# Fitting a nanobody to a CdiI immunity protein

A polar protein surface poses a chemical problem: its charged and hydrogen-bonding groups are already well served by water, and a binder must repay them for the water it displaces. The site considered here, on a CdiI immunity protein domain-containing protein from Budviciaceae, mixed acidic and amide side chains with tyrosine rings across helices and loops. The binder was a nanobody (VHH) of 117 residues. All structures and binding outcomes came from computational prediction, and none was measured in an assay.

Target sequence: MKTENINYLLSAYFHQDWRCEAQNDDEIIMHFKKAETQQTINELKEELNSLLASNQELTREFIIENDGYYNPEYGGLTIREWLARLLQLLN

Starting nanobody: QVQLQESGGGLVQAGGSLRLSCAASGSSLSNYIVGWYRQAPGKQRELVAVIVRKRTRYADSVKGRFTISRDNAKNTVYLQMDSLRPEDTAVYYCNARVGRDIDLEYWGQGTQVTVSS

Residues are numbered sequentially along each chain, not by an antibody convention, and belong to the binder unless assigned to the target. A script made each mutant from the best design so far, called the template.

## 1. R55S and D101N

Arg55, in CDR2, hydrogen-bonded to target Asn5 and Thr40 and lay against target Tyr8. Asp101, in CDR3, had no consistent partner. Together, R55S and D101N were a large predicted regression from the template. No reliable binding arrangement emerged. Serine probably fell short of arginine's partners, although the two changes could not be judged separately.

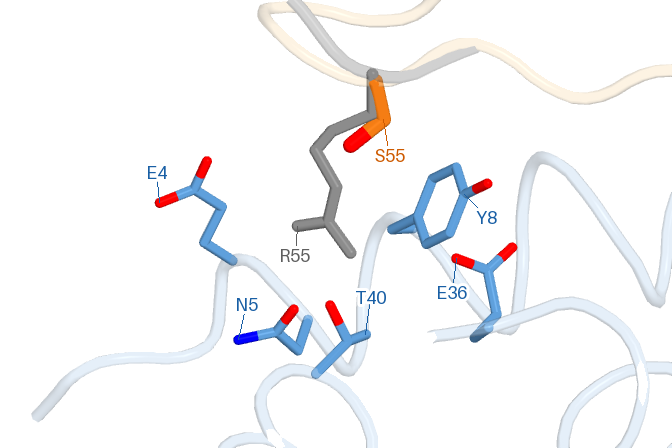
R55S near target Asn5, Tyr8 and Thr40, with the old side chain gray, the new one orange and target residues blue. Throughout, dashed lines are the polar contacts of just the one model drawn; the description keeps to bonds found in a majority of the models.

## 2. I33Y and D101N

This mutant combined D101N with I33Y in CDR1, where Ile33 rested against target Ser11 and Asp67. It was predicted to bind far less avidly than the template, and its position on the target was uncertain. A tyrosine ring may have crowded the space, but D101N could also have contributed.

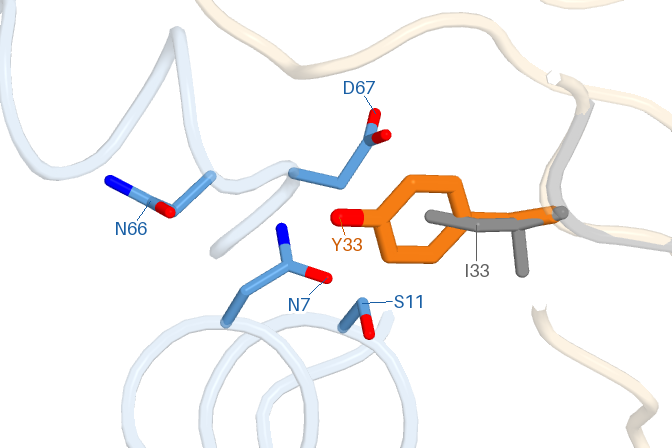
I33Y beside target Ser11 and Asp67.

## 3. G99H

Gly99, in CDR3, used its backbone to hydrogen-bond with target Asp67 and the backbone of target Glu65. Where G99H was made, predicted affinity climbed. His99 kept the bond to Asp67 and packed against target Ile64, Asp67 and Tyr69, while neighbouring Arg100 engaged target Glu65 and Asp67. The ring plausibly covered surface that glycine, lacking a side chain, could not. This mutant became the template.

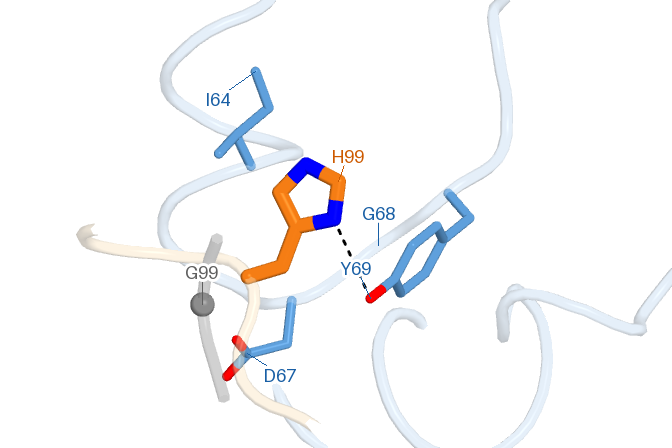
G99H among target Ile64, Asp67, Gly68 and Tyr69.

## 4. R100G

Arg100 lay against target Glu65 and held target Asp67 through a salt bridge and a backbone hydrogen bond. In the prediction, R100G was neither a gain nor a loss, and the template stood. Gly100 had no lasting contact, but Arg97 bonded to the backbone of target Asp67 and His99 shifted toward target Glu65. The loop appeared able to compensate.

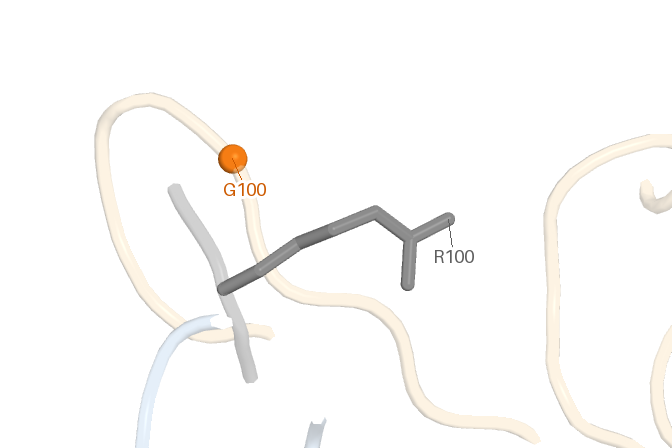
R100G, with no target residue near enough to draw.

## 5. V52F and R55Q

In CDR2, Val52 now touched target Ser11, and Arg55 bonded to target Asn5 while lying on target Tyr8. The V52F and R55Q mutant was expected to bind much less avidly than the template. No dependable complex was found. Either the bulk of phenylalanine or the shorter, uncharged glutamine could have been responsible.

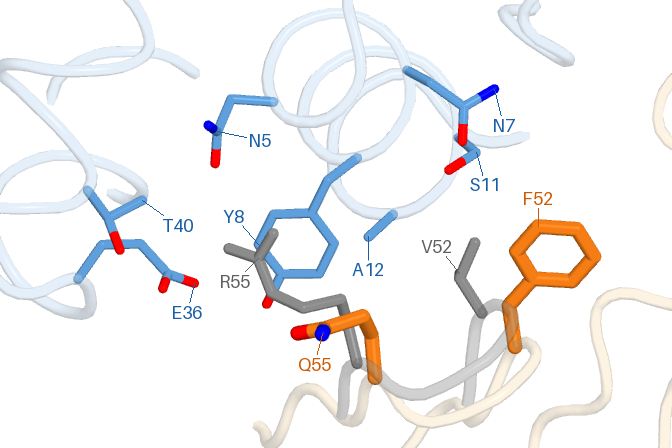
V52F and R55Q near target Asn5, Tyr8, Ser11 and Ala12.

## 6. R53M and R55L

Two CDR2 arginines were replaced: Arg53, which had no regular contact, and Arg55, the partner of target Asn5 and Tyr8. With R53M and R55L, predicted affinity fell steeply, and the binder had no settled placement. Leucine's side chain could not hydrogen-bond to Asn5, a possible cause, though the pair also removed two positive charges near an acidic target.

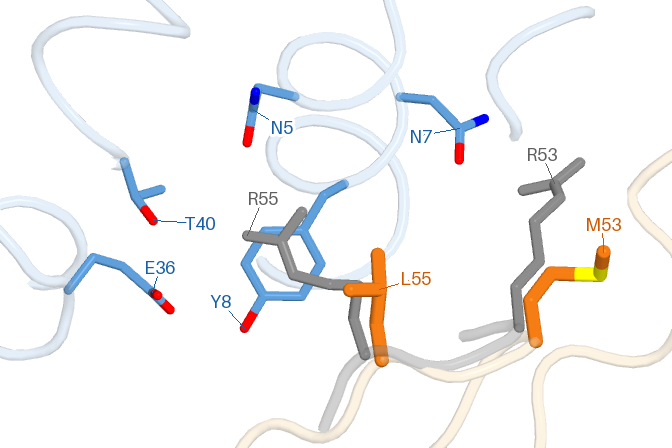
R53M and R55L near target Asn5, Asn7 and Tyr8.

## 7. V98H

Val98, in CDR3, only grazed target Asp67. V98H made no appreciable predicted difference and was not carried forward. His98 likewise only brushed Asp67. Arg97 and Ile102 gained contact with target Tyr69, while His99 left target Ile64 and Tyr69, so the loop seemed merely to have redistributed its contacts.

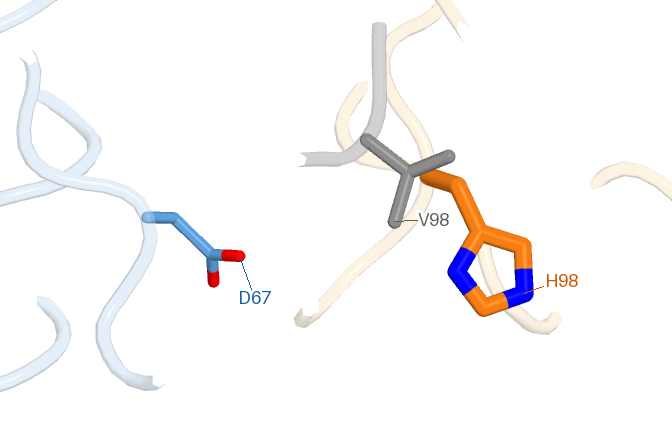
V98H next to target Asp67.

## 8. R55H and H99F

Arg55 met target Asn5 and Tyr8, while His99 lay against target Ile64, Asp67 and Tyr69. The R55H and H99F mutant was predicted to bind far less avidly than the template, with no trustworthy pose. Histidine lacked arginine's reach and phenylalanine lacked histidine's polar nitrogens, but which mattered remained unknown.

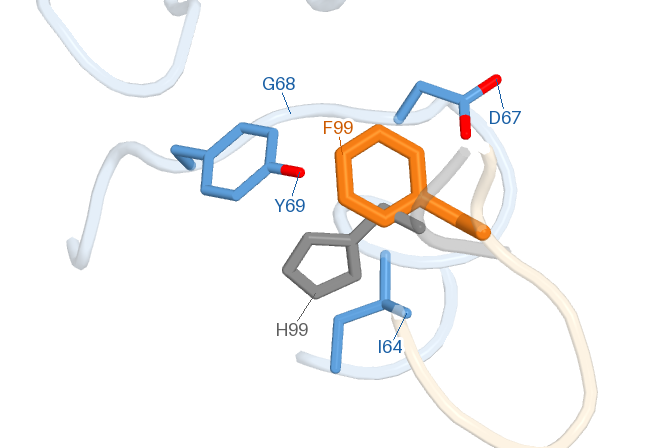
H99F among target Ile64, Asp67 and Tyr69.

## 9. I33F

Ile33 packed against target Asp67 in the template. Where I33F was made, computed affinity dropped sharply, and no convincing complex formed. This time the aromatic ring came alone and without tyrosine's hydroxyl. Both results at position 33 therefore suggested a space that suited a branched aliphatic group better than a ring.

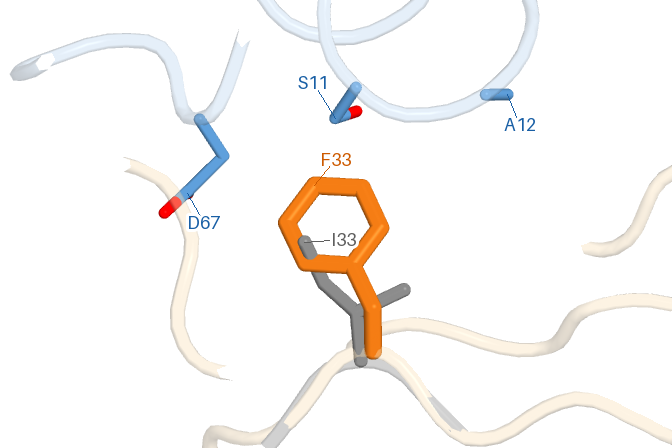
I33F near target Ser11, Ala12 and Asp67.

## 10. R57V

Arg57, in CDR2, formed a salt bridge with target Glu21, bonded to the backbone of target Ala12, and packed on target Tyr8, Ala12 and Tyr13. R57V was a large predicted regression from the template. Val57 merely touched Glu21 and the binder shifted, losing the framework contacts of Arg45 with target Asp17 and Leu47 with target His15. New contacts arose elsewhere, but apparently could not replace arginine's long, charged anchor.

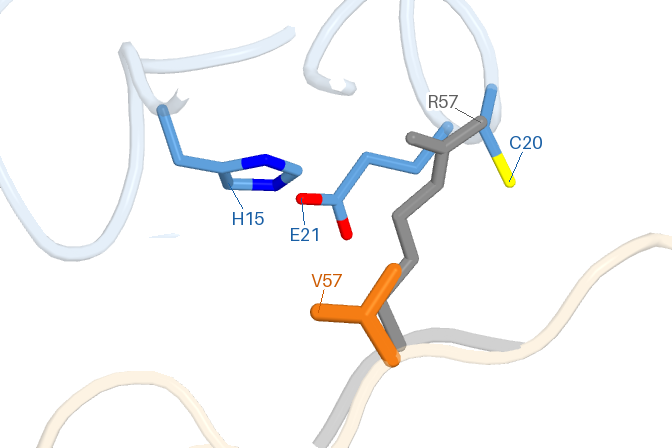
R57V near target His15, Cys20 and Glu21.

## 11. T56V

Thr56, in CDR2, hydrogen-bonded through its backbone to target Tyr8. The T56V mutant was expected to bind much less avidly than the template and could not be placed reliably. The contacts did not explain this, since valine has the same backbone and a similar shape. The threonine hydroxyl may have helped organize the loop.

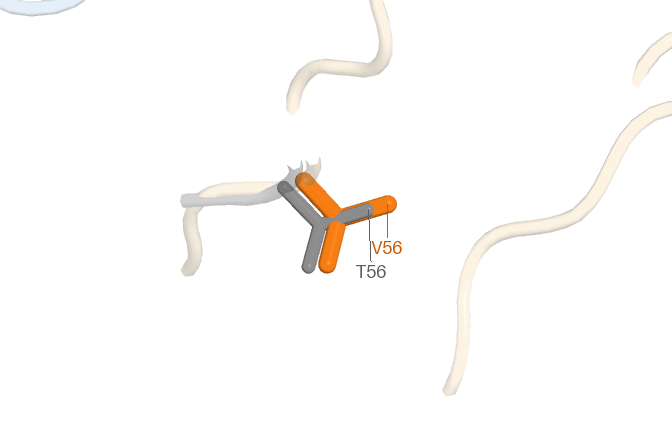
T56V, with no target residue within drawing distance.

## 12. R55Y and T56F

Arg55 and Thr56 both engaged target Tyr8, and Arg55 also bonded to target Asn5. With R55Y and T56F, predicted affinity fell a long way, and the pose was undetermined. Two adjacent rings may have fitted poorly, although losing threonine could have sufficed, given the T56V result.

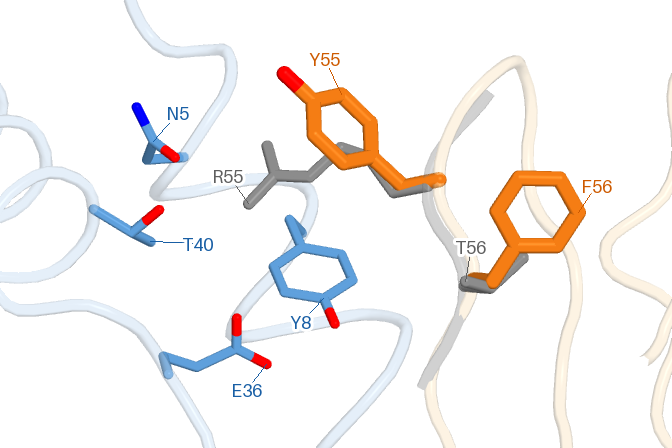
R55Y and T56F near target Asn5, Tyr8 and Thr40.

## 13. R57Y

R57Y put an aromatic side chain where Arg57 had joined target Glu21, Ala12 and the neighbouring tyrosines. The prediction was a severe regression from the template, without a credible binding arrangement. Tyrosine offered bulk and a hydrogen-bond donor but, like valine, no positive charge, which pointed to the importance of the Glu21 salt bridge.

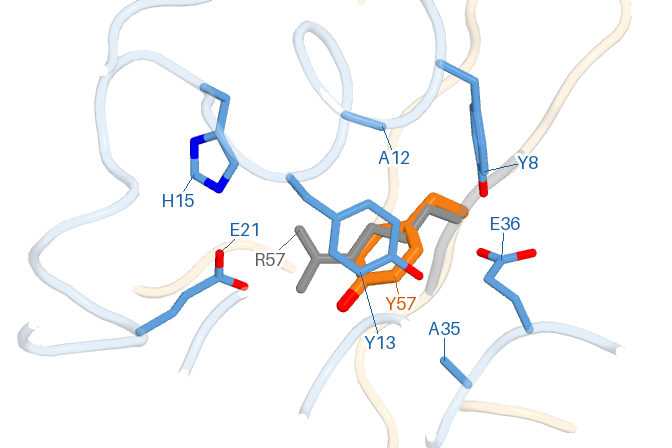
R57Y near target Tyr8, Ala12, Tyr13 and Glu21.

## 14. R55K

R55K exchanged one basic residue for another at the contact with target Asn5 and Tyr8. This mutant was predicted to bind far less avidly than the template, and no reliable pose resulted. As a lone change, it showed that charge was not enough in the model. Arginine's flat guanidinium group, able to donate several hydrogen bonds and lie against a ring, was probably what every replacement here lacked.

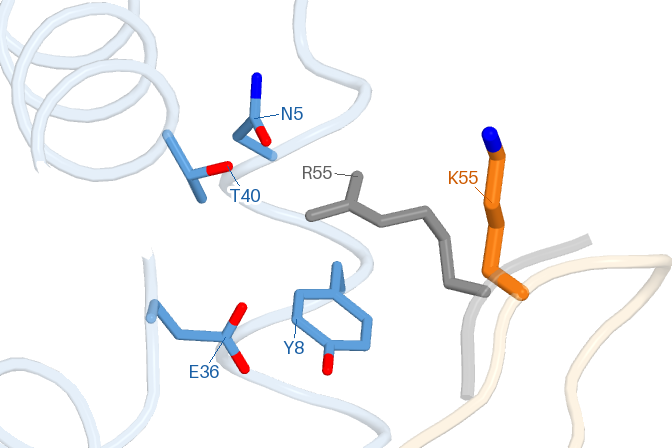
R55K near target Asn5, Tyr8 and Thr40.

## 15. V52I and E105T

Val52 touched target Ser11, while Glu105, in CDR3, packed against and hydrogen-bonded to target Gln16. Where V52I and E105T were made, computed affinity fell sharply, leaving the placement uncertain. Position 52 may have had little spare room, as V52F also hinted, but neither enlargement was tested alone, and threonine may have been too short for Gln16.

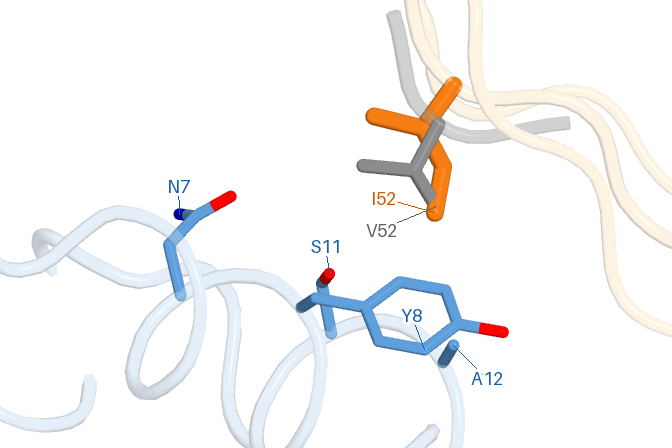
V52I near target Tyr8, Ser11 and Ala12.

## 16. V98P and E105N

Both changes lay in CDR3, where Val98 skimmed target Asp67 and Glu105 bonded to target Gln16. The pair was a predicted improvement on the template and was carried forward. Pro98 still scarcely met Asp67, while Asn105 packed on Gln16 and hydrogen-bonded to target Tyr69. Arg97 gained contact with Tyr69 and Ile102 with target Ile64; His99 left both but formed a side-chain bond to Asp67. Proline may have stiffened the loop, and asparagine removed a negative charge near an acidic surface, but neither could be credited alone.

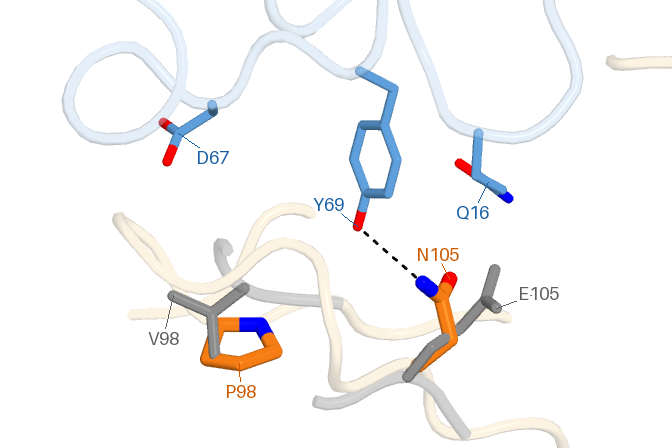
V98P and E105N near target Gln16, Asp67 and Tyr69.

## 17. R57N and N95R

Arg57 still engaged target Ala12, Tyr13 and Glu21, whereas Asn95, in CDR3, only just reached target Gln16. The R57N and N95R mutant was expected to bind far less avidly than the template, and no dependable complex appeared. Loss of the salt bridge fitted the earlier results at position 57, although Arg95 might also have crowded the interface.

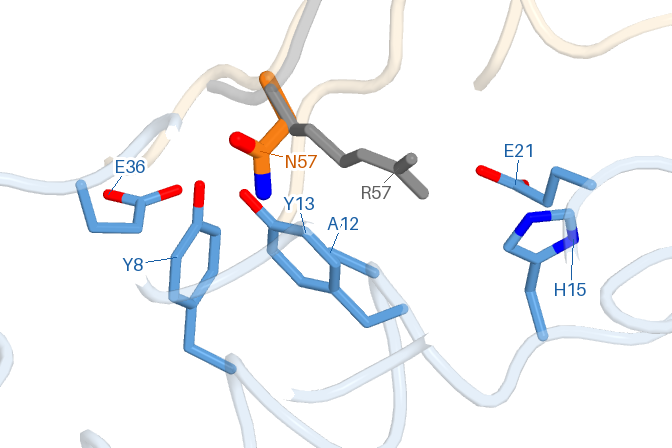
R57N near target Ala12, Tyr13 and Glu21.

## 18. D101W

Asp101 made only glancing contact with target Ile64 and Tyr69. With D101W, predicted affinity dropped steeply, and the binder found no clear position. Such marginal contacts offered little explanation. Since both D101N mutants had also fared badly, albeit with other changes, aspartate may have supported the loop's shape.

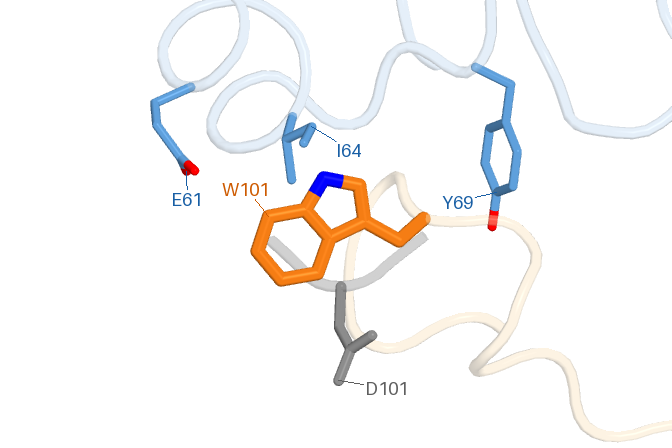
D101W near target Glu61, Ile64 and Tyr69.

## 19. I102L

Ile102, in CDR3, packed against target Ile64 and Tyr69. I102L was essentially level with the template in predicted binding and was not adopted. Leu102 kept both partners, added target Asp67 and Gly68, and bonded through its backbone to Tyr69, while Asn105 lost its packing on target Gln16. Either aliphatic isomer seemed to suit this patch, and the extra contacts brought no evident benefit.

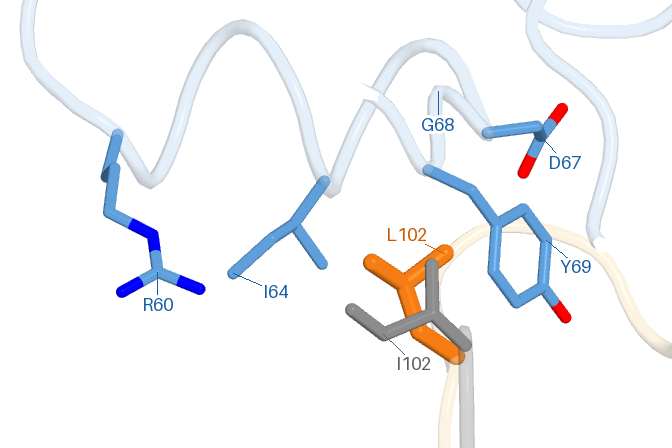
I102L among target Ile64, Asp67, Gly68 and Tyr69.

## What the predictions favored

The best design was mutant 16, carrying V98P, G99H and E105N. It was predicted to bind far better than the starting nanobody, with a confidently modelled interface.

Final nanobody: QVQLQESGGGLVQAGGSLRLSCAASGSSLSNYIVGWYRQAPGKQRELVAVIVRKRTRYADSVKGRFTISRDNAKNTVYLQMDSLRPEDTAVYYCNARPHRDIDLNYWGQGTQVTVSS

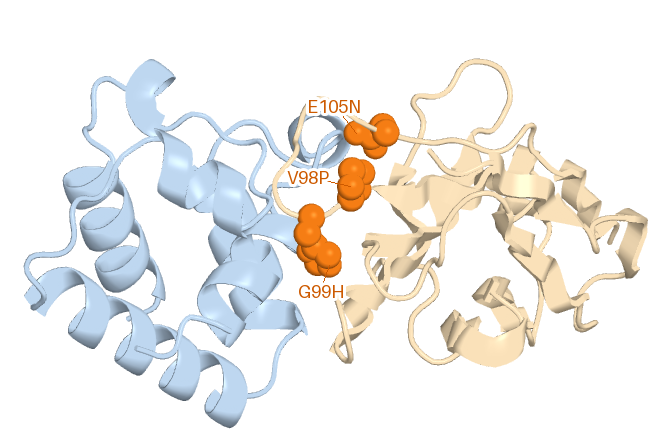
The final complex, with the target pale blue, the binder pale orange and side chains that differ from the start as orange spheres.

Against the target's helices, the predictions favored Arg55 for target Asn5 and Tyr8, Thr56 beside it, and Arg57 for target Glu21 and the Ala12 backbone. They also favored a compact aliphatic residue at position 33 and, less certainly, valine at 52. Framework Tyr37, Arg45 and Leu47 met target Gln16, Asp17 and His15, and Arg97 bonded to target Ser11 and Gln16, though none of these positions was varied.

CDR3 offered more latitude. The predictions favored histidine at 99 beside target Asp67, isoleucine or leucine at 102 against target Ile64 and Tyr69, and Pro98 together with Asn105, whose amide reached Tyr69. Arg100 appeared dispensable when tested. The changes to avoid were rings at 33, tryptophan at 101, and replacements of Arg55, Thr56 or Arg57, even ones as conservative as lysine for arginine or valine for threonine.